# Interface edits in a minibinder against SsrA-binding protein

The target is bacterial SsrA-binding protein.

Target sequence: MKVVAQNRRARFELEILDTLEAGIVLQGSEVKSLRAGQCEMVDGFVRVETGEAFMHKVRIAEYSHGGYSNHEPTRKRKLLVHKREADQLRVKMEEKGLTIVPLKIYFNEKGKVKVEIGIGRGKKAHDKRKATKDRETKREIDREMRRRR

Starting binder sequence: DLLDDLNAVGDRLYRRYTARGEYDLAAFTMKNIIERMSAVARAEGPAAMRKFLRLYPKVDEQFMDAYERSEAQ

Modelled complex:
Amino acid sequence: MKVVAQNRRARFELEILDTLEAGIVLQGSEVKSLRAGQCEMVDGFVRVETGEAFMHKVRIAEYSHGGYSNHEPTRKRKLLVHKREADQLRVKMEEKGLTIVPLKIYFNEKGKVKVEIGIGRGKKAHDKRKATKDRETKREIDREMRRRR
Amino acid sequence: DLLDDLNAVGDRLYRRYTARGEYDLAAFTMKNIIERMSAVARAEGPAAMRKFLRLYPKVDEQFMDAYERSEAQ
Repeated sequence: MKVVAQNRRARFELEILDTLEAGIVLQGSEVKSLRAGQCEMVDGFVRVETGEAFMHKVRIAEYSHGGYSNHEPTRKRKLLVHKREADQLRVKMEEKGLTIVPLKIYFNEKGKVKVEIGIGRGKKAHDKRKATKDRETKREIDREMRRRR
Repeated sequence: DLLDDLNAVGDRLYRRYTARGEYDLAAFTMKNIIERMSAVARAEGPAAMRKFLRLYPKVDEQFMDAYERSEAQ
């Protein structure tokens, strides 16, 4: 397994209740960009639409040699799951307080691109401490950036 | 170059917080650095995005290290 990208925000913000592995429908230029590690998942989410699962707002950079056959970096992408799994995701998507997110994108041992999907819930017990530390680190970054100017 | 500056600031703060054993602050720092770098790359266009994606493996590894060590506490 070779991990291409992970969802950092989900690791801080959600209690992950369950996971599943999905395939993903990709264009050839997207696979090449993923082999180069050129993927960003910061804003990614998963939705079920008419019985099919889709990954949204995950950026796969344009492949530099792709020319006119290149891909749109943030296009919606179909996830390949079993019918039973798609039905489960739909039910969980409609359940109050649950969110479905891509957790990581990786190449499996057969060289195929896979996405780990997580079903998660907001971490209510950590909100104050998390917000305080988030603010503190943002202020420190700002201070250090100002010093470089 | 904002990307280079953010990368350097992130590295300095990561080293500072990890040396003090403040792994949760290191993890939040790296999360915020990555988010800012991503925003800069999106705002500045394809060349900036390619640079961000080239830098990303290192900053993501720093984030993962800090996060895993914070969870061990």

All structures and binding effects described here come from computation, not experiment.

## 1. p.Phe52Leu

Predicted affinity after p.Phe52Leu stands about level with that of the starting binder, which remains the template, the best design so far. In binder helix 3, Phe52 rests against target Glu40, whereas the smaller leucine finds no lasting partner. That contact seems dispensable.

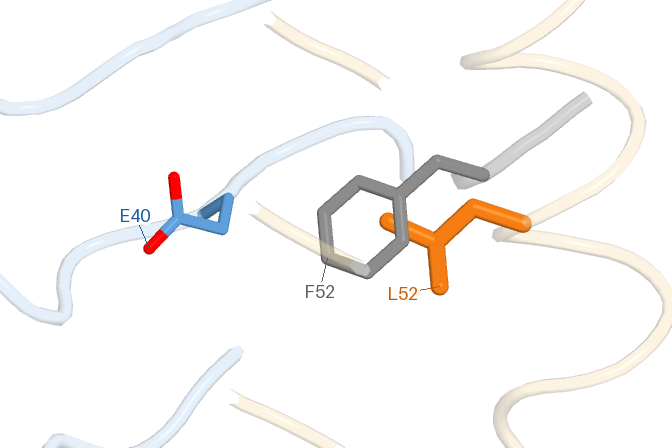
Binder p.Phe52Leu beside target Glu40, with the old side chain gray, the new one orange and the target blue. Each close-up shows one of several predicted models, with close polar atoms joined by dashes; a bond that most other predictions lack is treated as absent in the text.

## 2. p.Asn32Met

For the p.Asn32Met variant, we expect binding to be far weaker than the template's. In binder helix 2, Asn32 hydrogen-bonds to target Asp134 and Thr137 and lies against Lys138. Methionine lacks the amide that makes those bonds, but the variant cannot be placed reliably, so the cause is uncertain.

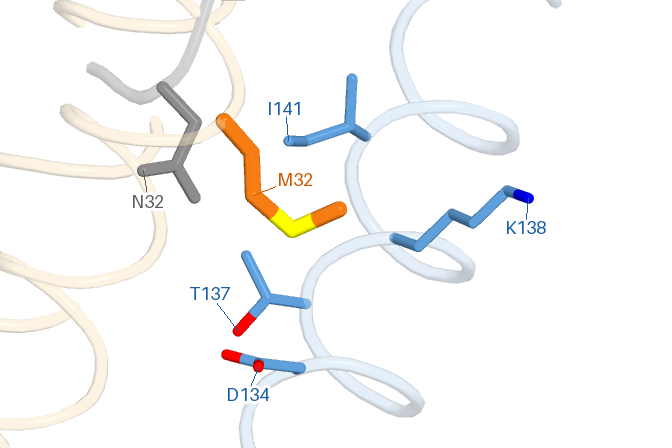
Binder p.Asn32Met with target Asp134, Thr137, Lys138 and Ile141.

## 3. p.Arg36Glu and p.Tyr56Phe

Together, p.Arg36Glu and p.Tyr56Phe appear inconsequential for predicted binding. Binder Arg36 forms a salt bridge with target Asp142, touches Ile141 and hydrogen-bonds to the Lys138 backbone; glutamate instead puts a like charge near Asp142. Binder Phe56 still meets target Arg8 but lacks tyrosine's hydrogen bond. The contacts do not explain why these losses are tolerated.

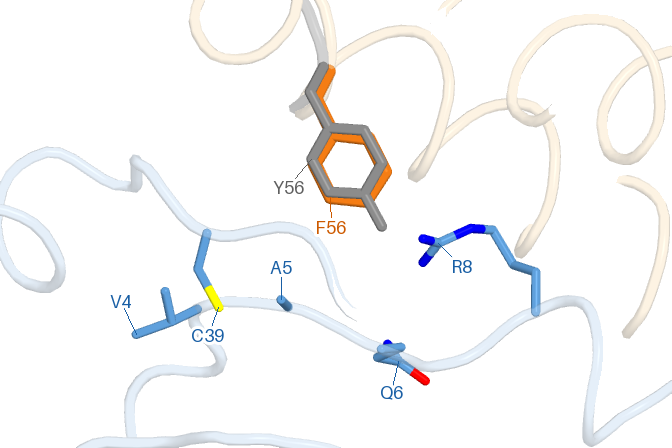
Binder p.Tyr56Phe with target Val4, Ala5, Gln6, Arg8 and Cys39.

## 4. p.Leu53Gln and p.Tyr67Ala

For modelled binding, combining p.Leu53Gln with p.Tyr67Ala is neutral. Binder Leu53 sits against target Gln38, Cys39 and Ala61, while glutamine here only grazes Ala61. Further along helix 3, binder position 67 exchanges target Arg11 for Phe12. Either both edits matter little or their effects cancel.

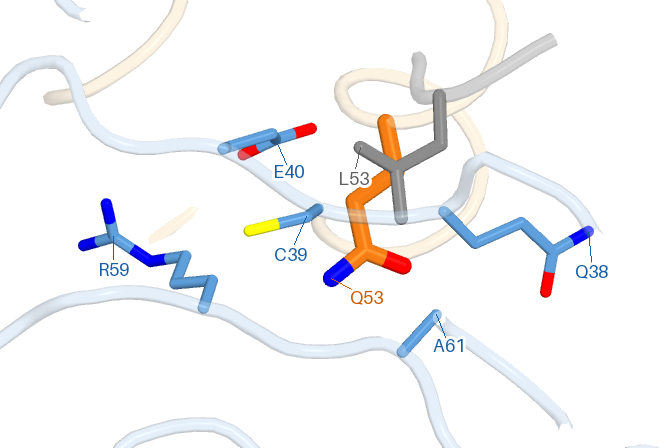
Binder p.Leu53Gln with target Gln38, Cys39, Glu40, Arg59 and Ala61.

## 5. p.Leu25Phe

After p.Leu25Phe, computed affinity holds. The larger side chain in binder helix 2 keeps leucine's contacts with target Lys133 and Thr137 and also reaches Glu136. Elsewhere, binder Arg42 loses its salt bridge to target Glu40 and binder Tyr56 leaves target Arg8, possibly offsetting the added packing.

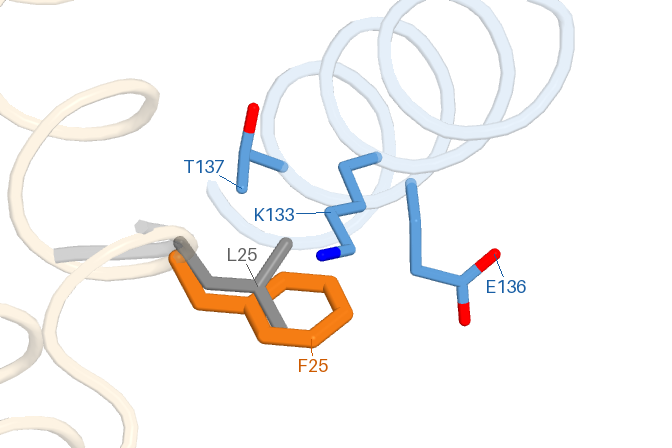
Binder p.Leu25Phe with target Lys133, Glu136 and Thr137.

## 6. p.Phe28Leu

Predicted affinity after p.Phe28Leu stands roughly level with the template's. Binder Phe28, in helix 2, spans target Phe12, Lys130, Lys133, Asp134 and Thr137; leucine retains only Lys133 and Asp134. New contacts elsewhere, including a salt bridge from binder Glu35 to target Arg9, may compensate.

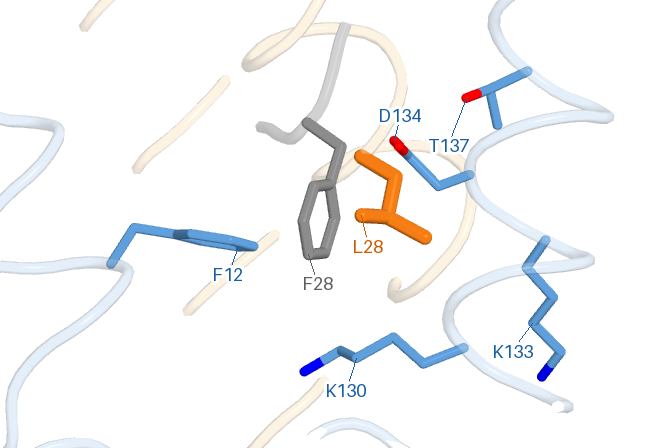
Binder p.Phe28Leu with target Phe12, Lys130, Lys133, Asp134 and Thr137.

## 7. p.Phe63Tyr

For the p.Phe63Tyr variant, we expect binding on par with the template's. The ring in binder helix 3 stays against target Arg8 and Phe12, and its new hydroxyl hydrogen-bonds to the Arg8 backbone. Binder Ile34 and Tyr56 disengage from that same arginine, perhaps balancing the gain.

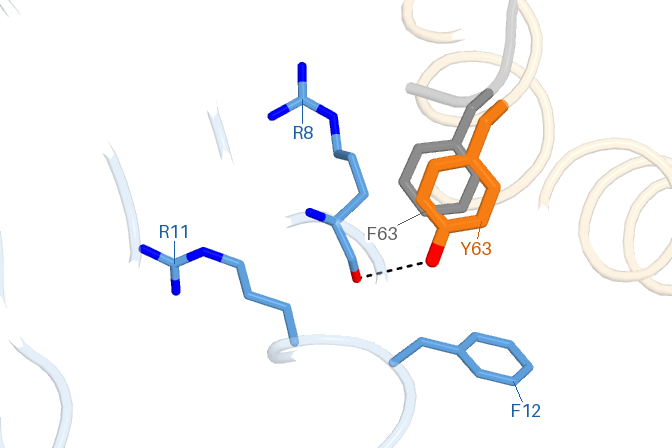
Binder p.Phe63Tyr with target Arg8, Arg11 and Phe12.

## 8. p.Asn32Val and p.Phe63Tyr

Pairing p.Asn32Val with p.Phe63Tyr appears detrimental to predicted binding, and no dependable complex emerges. Because the tyrosine alone is neutral, valine is the likelier cause. It cannot reproduce asparagine's hydrogen bonds to target Asp134 and Thr137, though that explanation remains tentative.

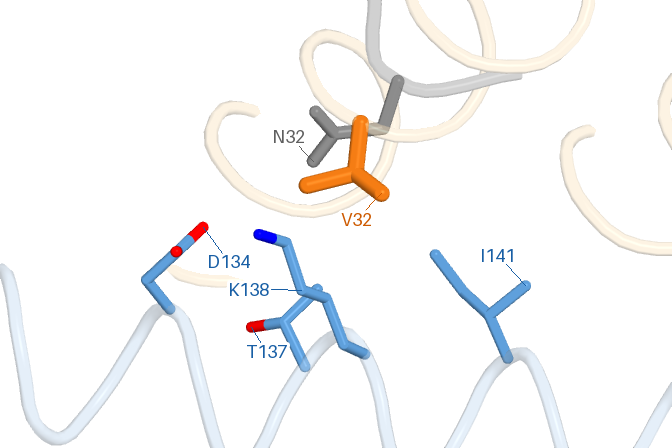
Binder p.Asn32Val with target Asp134, Thr137, Lys138 and Ile141.

## 9. p.Asn32Trp

For binding to the target, p.Asn32Trp is predicted to be detrimental. Tryptophan still hydrogen-bonds to target Asp134 and touches Lys138, but the Thr137 bond disappears, as does the bond from binder Arg36 to the target Lys138 backbone. The bulky indole may fit poorly; bonding to Asp134 is apparently not enough.

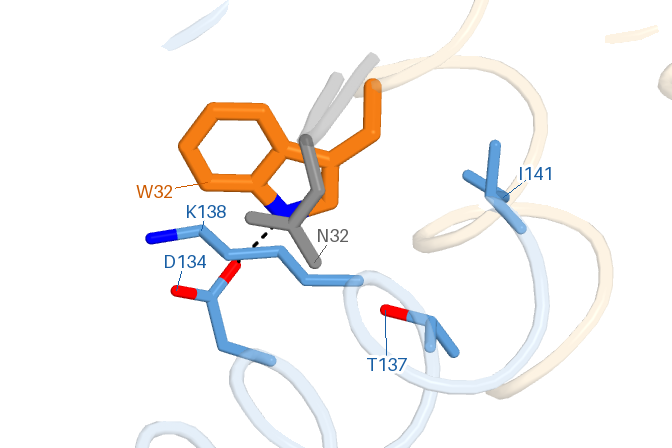
Binder p.Asn32Trp with target Asp134, Thr137, Lys138 and Ile141.

## 10. p.Leu53Gln

As a result of p.Leu53Gln alone, computed affinity increases, and this variant becomes the template. Binder position 53 leaves target Gln38, Cys39 and Ala61, settles against Ala36 and Gly37, and hydrogen-bonds to the backbone of Arg35 and Ala36. An amide plausibly suits this spot because a target helix ends here, exposing backbone groups that leucine cannot satisfy. In hindsight, p.Tyr67Ala probably masks this benefit in round 4.

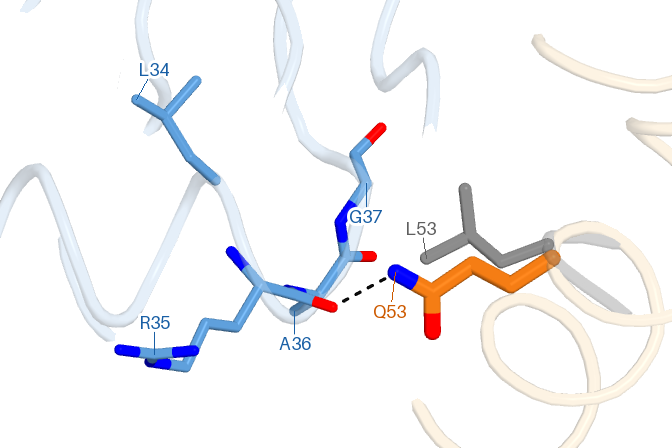
Binder p.Leu53Gln with target Leu34, Arg35, Ala36 and Gly37, the old binder superposed on the new pose.

## 11. p.Phe63Gln

Predicted affinity after p.Phe63Gln stands far below the template's. Binder Phe63 nestles among target Arg8, Arg11 and Phe12, whereas the glutamine variant has no trustworthy placement. A flexible polar side chain is probably a poor substitute for a flat ring against arginines and another aromatic.

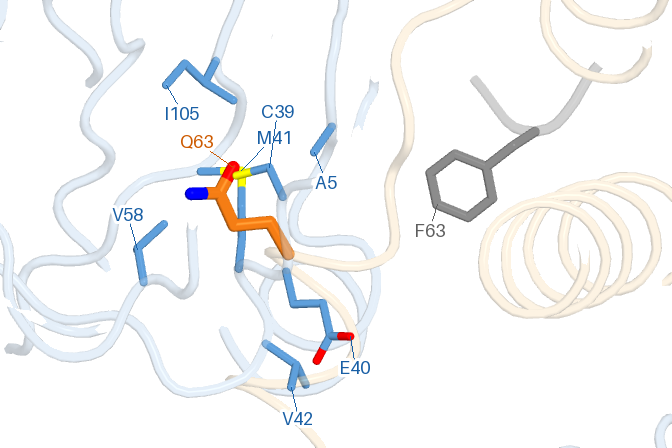
Binder p.Phe63Gln superposed on the earlier design's pose, with target residues including Ala5, Cys39, Glu40, Met41 and Val42.

## 12. p.Asp24Tyr and p.Asn32His

For the variant carrying p.Asp24Tyr and p.Asn32His, we expect binding to be far stronger than the template's, and both edits are carried forward. Binder position 24 trades a salt bridge with target Lys133 for packing against Phe12. Binder His32 keeps the hydrogen bond to target Asp134 and the contact with Lys138, but not the Thr137 bond. Better burial of target Phe12, a good imidazole fit, or both could underlie the gain; neither edit is tested alone.

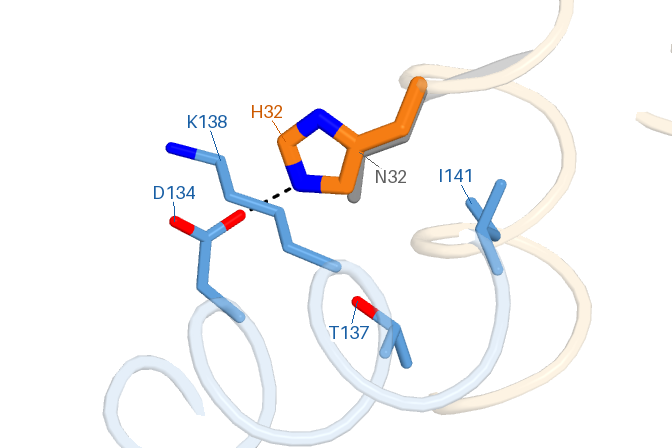
Binder p.Asn32His with target Asp134, Thr137, Lys138 and Ile141.

## 13. p.Ser38Arg

The p.Ser38Arg edit appears strongly detrimental to modelled binding. In the template, Ser38 of helix 2 has no persistent target contact. Arginine pairs with target Glu40 and touches Val42, but also approaches the positively charged Arg9. The binder shifts, and its Ala27 and Phe28 lose target Phe12. Repulsion and displaced packing likely outweigh the new salt bridges.

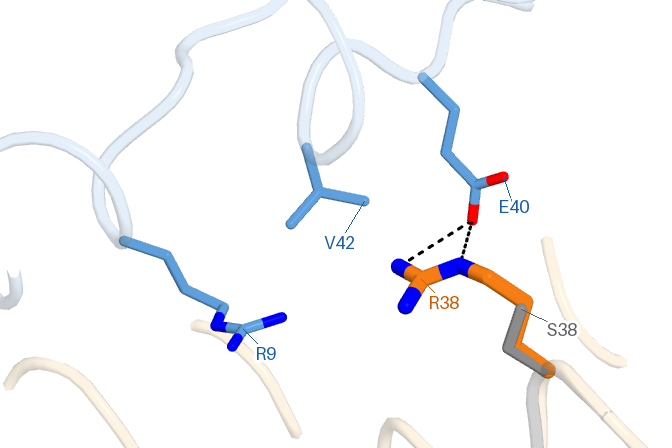
Binder p.Ser38Arg with target Arg9, Glu40 and Val42, the old binder superposed on the new pose.

## 14. p.Phe28Leu

For predicted binding, p.Phe28Leu is now beneficial, and it joins the template. Binder Leu28 keeps target Phe12, Asp134 and Thr137 and exchanges Lys130 for Lys133. In round 6 the same edit loses Phe12 and Thr137, so the intervening edits may let the smaller side chain seat more fully.

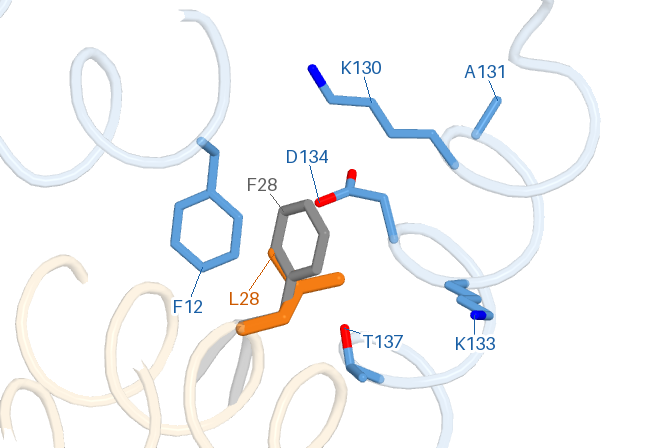
Binder p.Phe28Leu with target Phe12, Lys130, Ala131, Lys133, Asp134 and Thr137.

## 15. p.Phe63Leu

As a result of p.Phe63Leu, computed affinity decreases sharply. Leucine still touches target Arg8 and Phe12 but no longer reaches Arg11, and neighboring binder Met64 loses target Gln6. With tyrosine tolerated and glutamine strongly disfavored, this suggests that the site needs an aromatic face, beyond simple hydrophobicity.

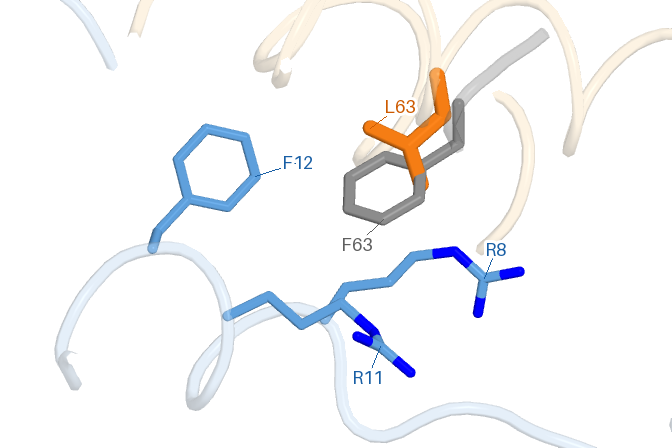
Binder p.Phe63Leu with target Arg8, Arg11 and Phe12.

## 16. p.His32Ile and p.Glu71Gln

Predicted affinity after p.His32Ile and p.Glu71Gln stands about level with that of the template, which is retained. Binder Ile32 gives up the hydrogen bond to target Asp134 and lies against Thr137, Lys138 and Ile141. Binder Gln71 loses glutamate's salt bridge to target Lys123. Packing may stand in for hydrogen bonding at position 32 in this background, although the contacts do not establish why methionine and valine fare worse in the earlier one.

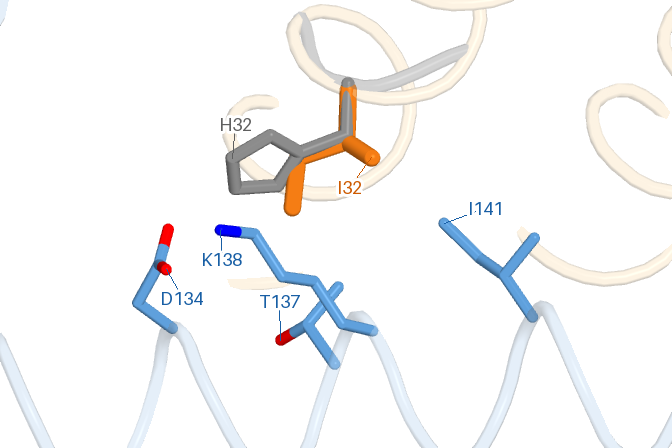
Binder p.His32Ile with target Asp134, Thr137, Lys138 and Ile141.

## 17. p.Leu6Lys and p.Leu28Ile

For the variant carrying p.Leu6Lys and p.Leu28Ile, we expect binding to be far weaker than the template's, and its position on the target is unresolved. Lysine introduces charge where binder Leu6, in helix 1, meets target Met145. Isoleucine moves the branch point of the side chain facing target Phe12, Lys133, Asp134 and Thr137. Either or both could be responsible.

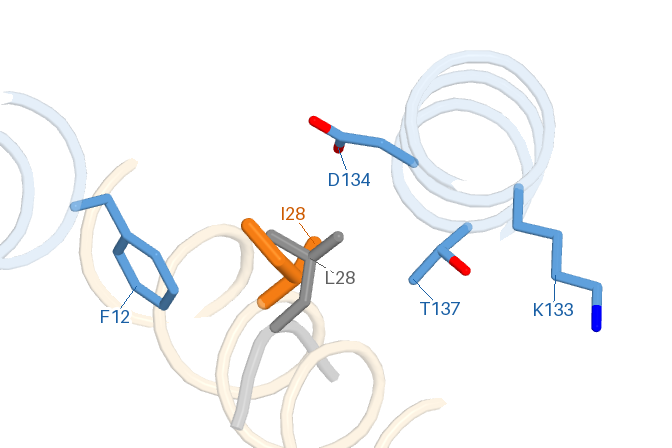
Binder p.Leu28Ile with target Phe12, Lys133, Asp134 and Thr137.

## Final design and target preferences

The best design carries p.Asp24Tyr, p.Phe28Leu, p.Asn32His and p.Leu53Gln. It is predicted to bind far better than the starting binder, with a confidently modelled interface.

Final binder sequence: DLLDDLNAVGDRLYRRYTARGEYYLAALTMKHIIERMSAVARAEGPAAMRKFQRLYPKVDEQFMDAYERSEAQ

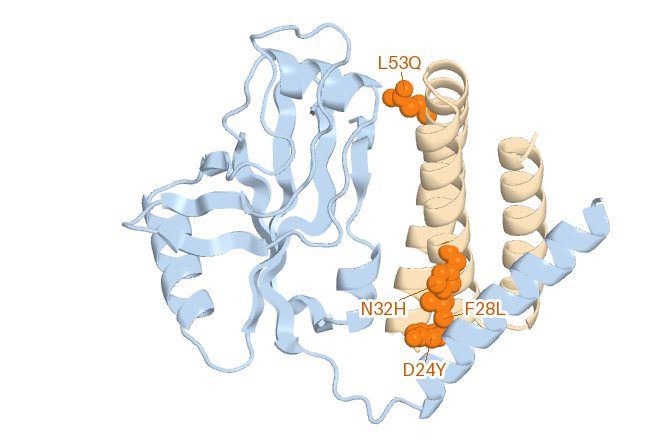
The final complex, with the target pale blue, the binder pale orange and side chains differing from the start as orange spheres.

The predictions favor a binder that surrounds target Phe12. This calls for an aromatic ring at binder position 63, also covering target Arg8 and Arg11, and is helped by leucine at binder position 28 once the other retained edits are present. Binder Tyr24 and His32 are favored as a pair, facing target Phe12 and Asp134 respectively. At binder position 53, glutamine is preferred, reaching the target backbone at Arg35, and binder Tyr67 is probably worth keeping alongside it.

In the final model, binder Leu6, Val9, Leu13 and Ile33 provide a nonpolar surface for target Ile141 and Met145. Salt bridges border it, from binder Asp5, Arg12 and Arg16 to target Arg148, Glu144 and Glu140. None of these positions is tested alone.

The predictions disfavor glutamine or leucine at binder position 63, arginine at 38, and Lys6 combined with Ile28. In the starting background, they also disfavor methionine, tryptophan and probably valine at 32. An extra contact does not reliably improve predicted binding, and a neutral edit can merit another try once its neighbors change.